# Changing an antibody against a bacterial protein

The target is a bacterial nucleotide modification associated domain-containing protein.

Target sequence: MTFEMVLKQMQAVHEAKNADYGNSFELAADLLGRPVVEVLLSRMIDKVSRAANLVRSGQAAVADESLADTLLDLANYSVLAMLALRDRGAVEYSR

Starting antibody, numbered sequentially along each chain: VH: EVQLVESGGGLIQPGGSLRLSCVVSGFTISKYSMSWIRQAPGKGLEWVSVIRKSGITYYADSVKGRFTISRDSSQNTLYLQMNSLRAEDTAVYYCARLLKSEGAWGQGTLVTVSS VL: DIQMTQSPSPLSASVGDRVTITCQASQDIYGELNWYQQKPGKAPKLLIHDAVLLAAGVPSRFSGSGSGTDFTFTISSLQPEDIATYYCQQDDSYPYTFGGGTKVEIK

In silico complex, binder last:
Amino acid sequence: MTFEMVLKQMQAVHEAKNADYGNSFELAADLLGRPVVEVLLSRMIDKVSRAANLVRSGQAAVADESLADTLLDLANYSVLAMLALRDRGAVEYSR
Amino acid sequence: EVQLVESGGGLIQPGGSLRLSCVVSGFTISKYSMSWIRQAPGKGLEWVSVIRKSGITYYADSVKGRFTISRDSSQNTLYLQMNSLRAEDTAVYYCARLLKSEGAWGQGTLVTVSS
Amino acid sequence: DIQMTQSPSPLSASVGDRVTITCQASQDIYGELNWYQQKPGKAPKLLIHDAVLLAAGVPSRFSGSGSGTDFTFTISSLQPEDIATYYCQQDDSYPYTFGGGTKVEIK
């Protein structure tokens, strides 16, 4: 498993899940009266919580597969949060 | 273009056996988890079984030991072998790829288990 | 097995109404919840996945919220074509399980 292979998996999951990019999180943000980045962070907290539970209580192969799926979602949500920040203004890696 | 076409449904007596097929076009079934979902007439949806791309299988408790999910990658076809059929197995059976927005469902095939 | 409890079971509403359907899981499923629409004689259609994410081509009047055990599905302004039965479904762990369904009718 290489870093590049993980990036390709992230892209595949993103394509499967994010057909209406910008609508789902923007709609949730509008309904809650909150910034899109905050809504994404809330979903990321769910993914971290699930990952922690799977590590602590996991069964063999099923737990590992579920953990990998959860970590891929978490990584993609981080990318979506970065995209939301760029839409509000240019944001570059500071260091 | 993605298509899933189920076949093999019909009328069968209790205790009988039936094999459902789902012919898939538009993607390679061995690259994805593939599921069967059923719906008894006038009732809700019930997940039945999955074969994961690794080949590992899982079943709902109501069908364990009686049903077997399998696939033939060379024919791009998913199967459900149903043995020891009971009246409560009467349902429309859907073949599905449960892959979020890239998911797809067939139109279903009716299995009726009746004397 | 994770039991999914939907309410209301049947629902009657007028065109233009805000419709709310709730789904409760018997244990923590985090954000691993999907919402399906099914019209008579048709296969289910995915509307919402991962509790909040709109599936491809689904109108923005549909939305989802919640995490943990309590989830909500909302139609902001009910349209005549939204007459259907709606199901929640968890995909946190096998066996995957559906709620009992909510039939939405006009008037």

Every structure and binding outcome here is computed, and none has been measured.

## Design 1

Light-chain V52 rests against target R43, and L53 against target S24 and F25. What does V52->T/L53->V do to the starting antibody, our first reference?

Prediction: Affinity falls sharply, and no reliable pose emerges. A more polar side chain beside a shorter one may weaken the hydrophobic packing.

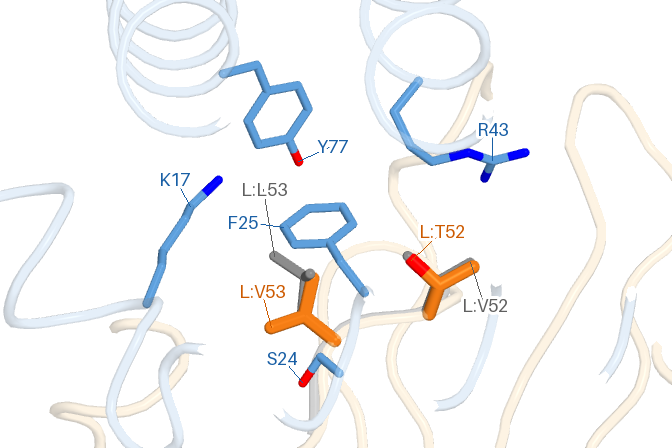
Light-chain V52->T/L53->V overlaid near target S24, F25 and R43, with old side chains gray, new ones orange and target residues blue. Dashes in these pictures mark polar contacts in a single prediction; only those that persist from model to model count as bonds in the text.

## Design 2

Heavy-chain R52 forms a salt bridge with target E65, while L99 touches target A16. How does R52->Y/L99->N fare?

Prediction: It comes out far behind, with no dependable placement. Tyrosine cannot replace the positive charge, and asparagine probably suits an alanine contact poorly.

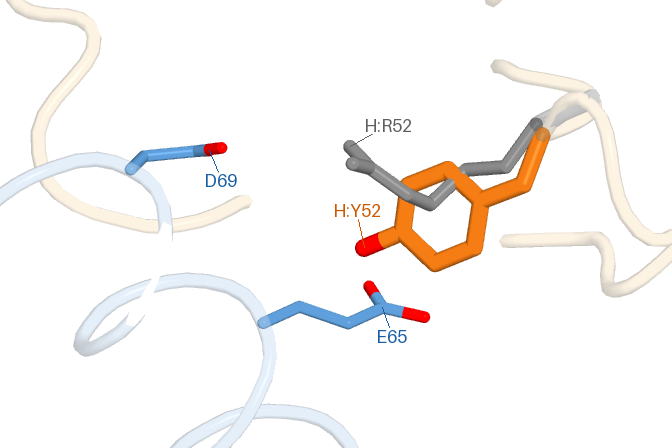
Heavy-chain R52->Y overlaid near target E65 and D69.

## Design 3

Light-chain framework residue H49 lies against target K17. What if it changes along with L53, the neighbor of target S24 and F25, in H49->F/L53->N?

Prediction: The calculation strongly disfavors the pair and leaves the pose uncertain. A polar amide may be a poor partner for target F25.

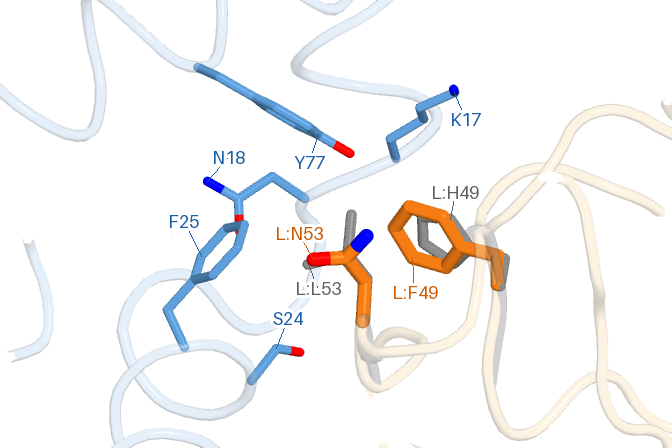
Light-chain H49->F/L53->N overlaid near target K17, S24 and F25.

## Design 4

Light-chain Y30 covers target S49, R50 and N53, hydrogen-bonding to the last. L54 bonds to target S24 through a backbone hydrogen bond. What follows from Y30->V/L54->I?

Prediction: Modelled binding drops steeply, without a settled pose. Valine likely cannot span the surface that the ring covers.

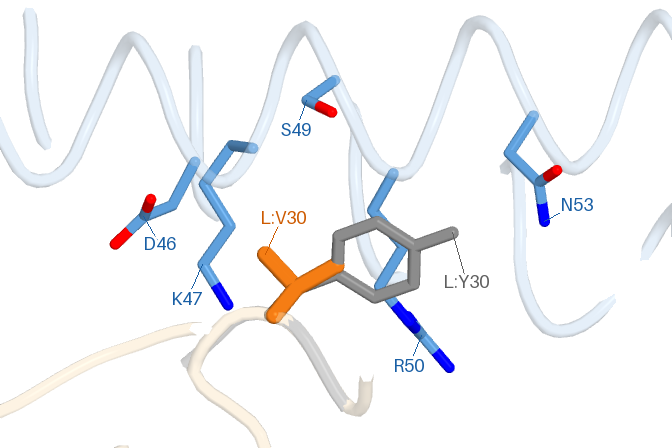
Light-chain Y30->V overlaid near target S49, R50 and N53.

## Design 5

Heavy-chain S101 shares a backbone hydrogen bond with target A16. How does heavy-chain S101->P combine with light-chain Y30->Q, at the contact with target S49, R50 and N53?

Prediction: This design lands far behind and cannot be placed confidently. Proline restricts the backbone and glutamine lacks a ring; either could be responsible.

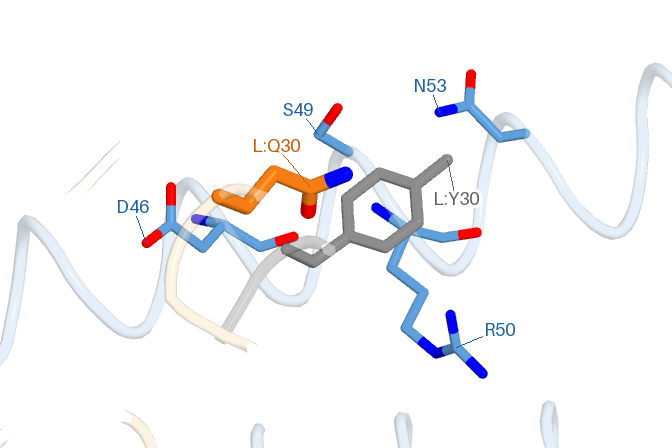
Light-chain Y30->Q near target S49, R50 and N53.

## Design 6

Light-chain A51 only grazes target R43, which V52 leans on. What does A51->K/V52->F bring?

Prediction: Affinity rises, and this becomes the reference. In a shifted pose, K51 forms a salt bridge with target D46, despite the nearby positive R43. F52 reaches target A28, L32, V39 and R43, plausibly filling a hydrophobic patch too broad for valine. New salt bridges also join heavy-chain R52 to target D69 and light-chain E32 to target R43.

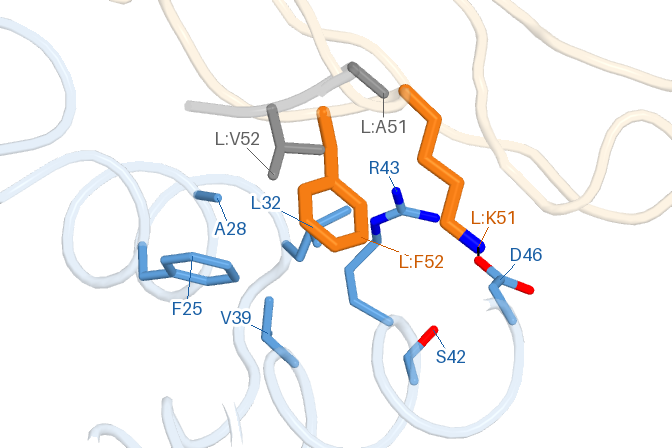
Light-chain A51->K/V52->F near target A28, L32, V39, R43 and D46.

## Design 7

In the reference, neither heavy-chain K100 nor light-chain S93 holds a steady target contact. Does heavy-chain K100->G with light-chain S93->R matter?

Prediction: The pair is predicted to boost binding greatly and is carried forward. G100 just brushes target A16 and K17, and R93 has no stable partner, so their contacts explain little. The pose shifts, restoring light-chain H49 against target K17 and E32 against target R50. Removing a lysine near target K17 may relieve crowding or repulsion.

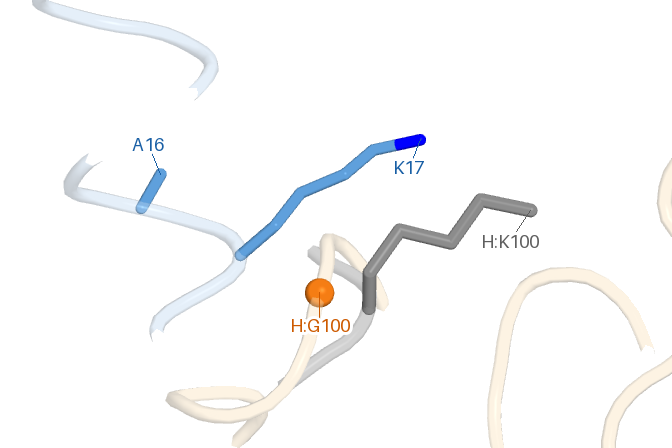
Heavy-chain K100->G near target A16 and K17, with the old binder overlaid on the new pose.

## Design 8

Heavy-chain Y58 touches target V62. Light-chain Y30 still covers target S49, R50 and N53, and now has a backbone hydrogen bond to target R43. What about heavy-chain Y58->W with light-chain Y30->D?

Prediction: The calculation heavily disfavors it. The antibody binds in a different pose, with W58 on target A16 and D30 bridging to target K17 and K47, close to the like-charged D73. These contacts apparently cannot replace the original packing.

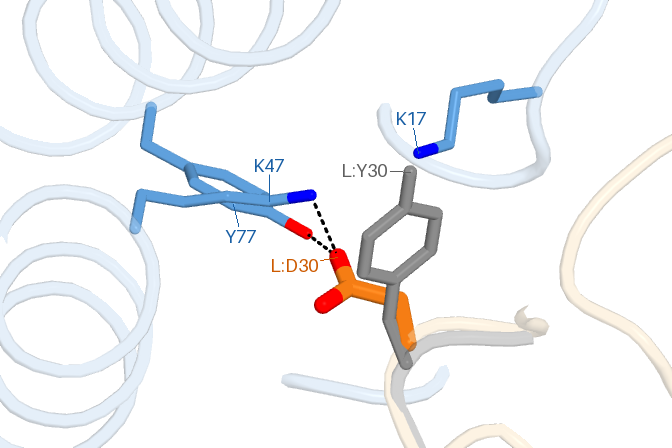
Light-chain Y30->D near target K17, K47 and Y77, with the old binder overlaid on the new pose.

## Design 9

Light-chain G31 makes a backbone hydrogen bond to target R43. D50 pairs with target K17, R43 and K47 and hydrogen-bonds to Y77. Where does G31->N/D50->L lead?

Prediction: Computed affinity plunges, and no credible pose remains. Leucine removes the countercharge for a basic cluster, and asparagine may crowd the space glycine leaves.

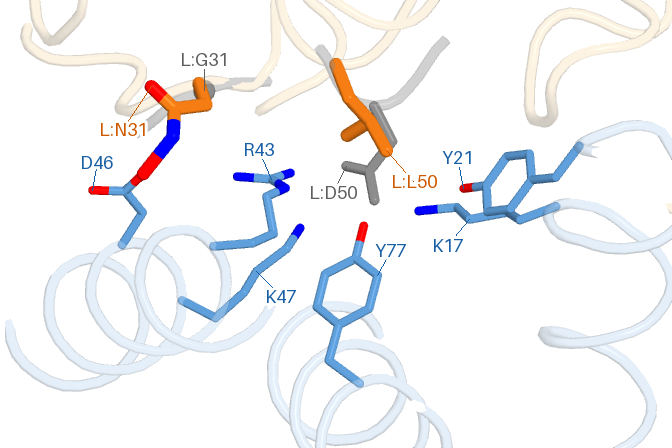
Light-chain G31->N/D50->L near target K17, R43, K47 and Y77.

## Design 10

Heavy-chain S54 hydrogen-bonds to target E65. What happens with heavy-chain S54->Y plus light-chain Y30->T, beside target S49, R50 and N53?

Prediction: It finishes far behind, its placement unresolved. Tyrosine may be too bulky for the serine's site, and threonine too small for the ring's.

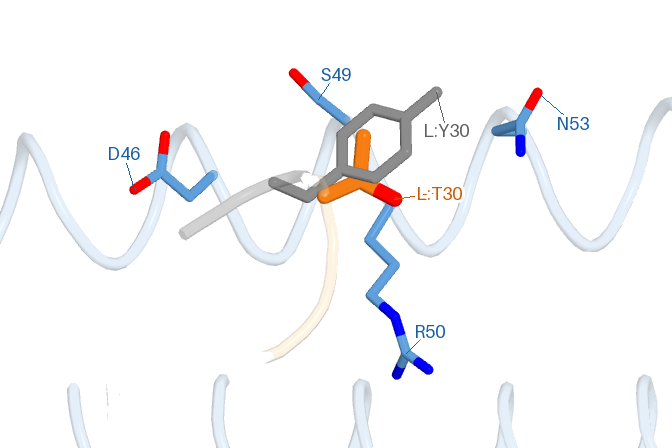
Light-chain Y30->T overlaid near target S49, R50 and N53.

## Design 11

Light-chain L53 now only skims target A19, S24, F25 and Y77, while Y30 keeps its patch around target R50. How does Y30->H/L53->Y compare?

Prediction: It is predicted to diminish binding. H30 retains the tyrosine's contacts and Y53 meets target K17, F25 and Y77, but light-chain F52 loses target Y77. The larger residue at 53 may disturb its neighbor's fit.

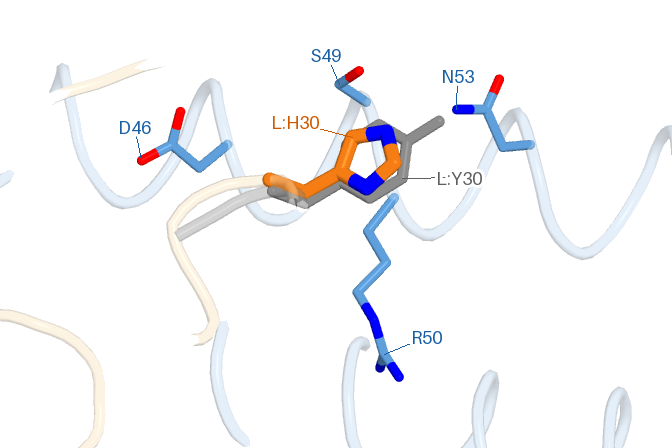
Light-chain Y30->H near target S49, R50 and N53.

## Design 12

Light-chain E32 forms salt bridges with target R43 and K47 and touches R50, though it sits near the acidic D73. A56 contacts target N18. What is the effect of E32->Q/A56->T?

Prediction: Affinity falls. Q32 hydrogen-bonds to target R43 and K47, and T56 to target N18, while light-chain D50 loses its bridge to target K47. Neutral hydrogen bonds seem insufficient here, even with the repulsion from target D73 gone.

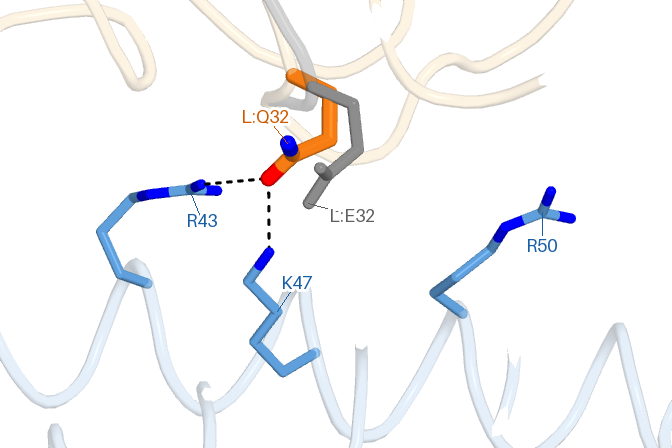
Light-chain E32->Q near target R43, K47 and R50.

## Design 13

Heavy-chain S101 now hydrogen-bonds to the backbone of target N18, and light-chain L53 sits loosely near target F25. How does heavy-chain S101->I with light-chain L53->I turn out?

Prediction: It comes out ahead and becomes the reference. I101 makes only faint contact with target A16 and N18, but I53 nestles against target Y21 and F25. Light-chain H49 and S63 pick up target A19 and L27, respectively, although light-chain D50 loses its bridge to target K17. Isoleucine's shape may suit the two aromatic rings, but neither change is tested alone.

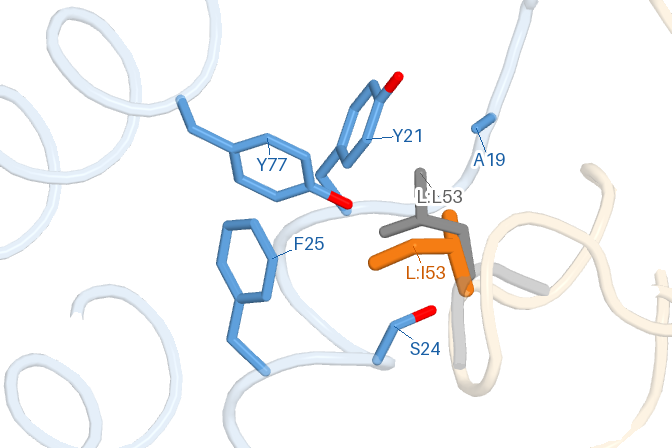
Light-chain L53->I near target Y21 and F25.

## Design 14

Light-chain L54 has backbone hydrogen bonds with target D20 and S24, and Y30 lies across target S49, R50 and N53. What does Y30->M/L54->V yield?

Prediction: Binding is predicted to weaken greatly. V54 keeps both bonds, but M30 misses target N53, and light-chain H49 loses target A19. The missing ring may matter, though such modest contact differences hardly explain so large a drop.

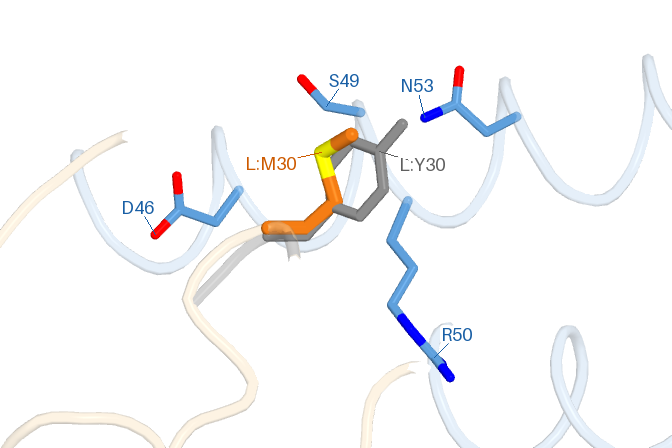
Light-chain Y30->M near target S49, R50 and N53.

## Design 15

With light-chain I53 on target Y21 and F25, and Y30 on target S49, R50 and N53, how does Y30->D/I53->L perform?

Prediction: It trails the reference by a wide margin. The pose shifts, D30 again pairs with target K17 and K47 near D73, and L53 moves to target A28 and L32. Earlier references tolerate leucine, so aspartate drawing its loop toward the lysines is the likelier cause.

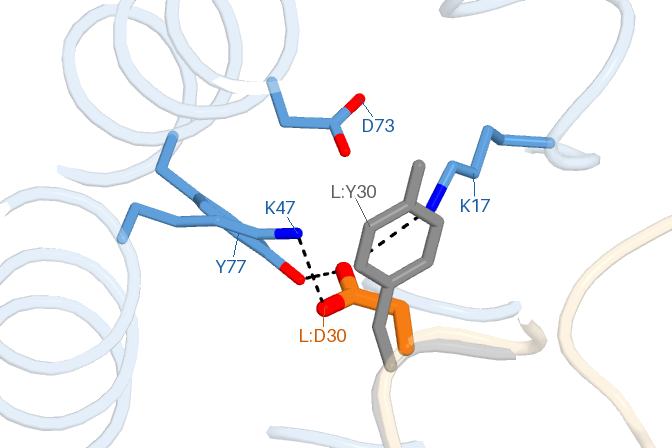
Light-chain Y30->D near target K17, K47 and D73, with the old binder overlaid on the new pose.

## Design 16

Light-chain E32 pairs with target R43 and K47, and D92 with target R50. What comes of E32->V/D92->R?

Prediction: The pair is strongly disfavored, with no trustworthy pose. Both acids disappear, and the new arginine would probably repel target R50.

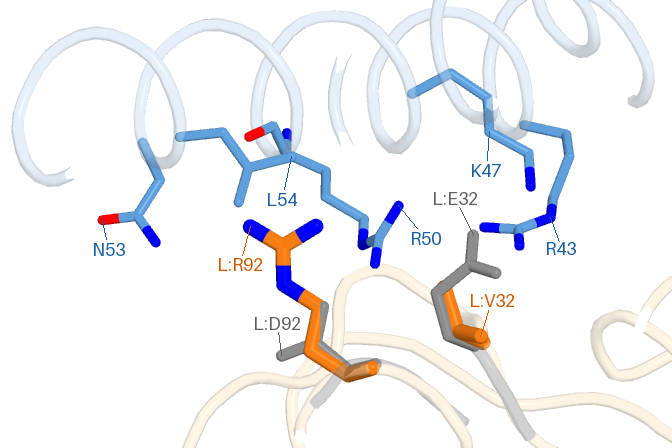
Light-chain E32->V/D92->R overlaid near target R43, K47 and R50.

## What the predictions favor

Design 13 is the best overall, with a confidently modelled interface and predicted binding far above the start. It carries heavy-chain K100->G/S101->I and light-chain A51->K/V52->F/L53->I/S93->R.

Its sequence: VH: EVQLVESGGGLIQPGGSLRLSCVVSGFTISKYSMSWIRQAPGKGLEWVSVIRKSGITYYADSVKGRFTISRDSSQNTLYLQMNSLRAEDTAVYYCARLLGIEGAWGQGTLVTVSS VL: DIQMTQSPSPLSASVGDRVTITCQASQDIYGELNWYQQKPGKAPKLLIHDKFILAAGVPSRFSGSGSGTDFTFTISSLQPEDIATYYCQQDDRYPYTFGGGTKVEIK

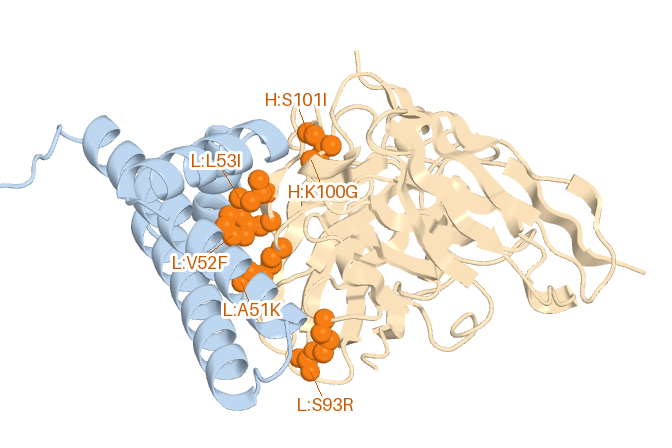
The final complex, with the target pale blue, the binder pale orange and changed side chains as orange spheres.

All changes come in pairs, so preferences at single positions are inferences.

The predictions favor complementary charges: acids at light-chain 32, 50 and 92 facing target R43, K47 and R50, lysine at light-chain 51 for target D46, and arginine at heavy-chain 52 for target E65 and D69.

For packing, they favor light-chain F52 against target F25, A28, V39 and R43, and I53 against target Y21 and F25. Light-chain Y30 is best left on target S49, R50 and N53: every design replacing it falls behind, and the one with histidine, another ring, falls less steeply than the others. Near target A16 and K17, heavy-chain L99 supplies packing, with glycine beside it at 100.

The patterns to avoid are neutralizing or reversing the interface acids, putting smaller or polar side chains at light-chain 52 and 53, and trading the Y30 ring for salt bridges that come with a displaced pose.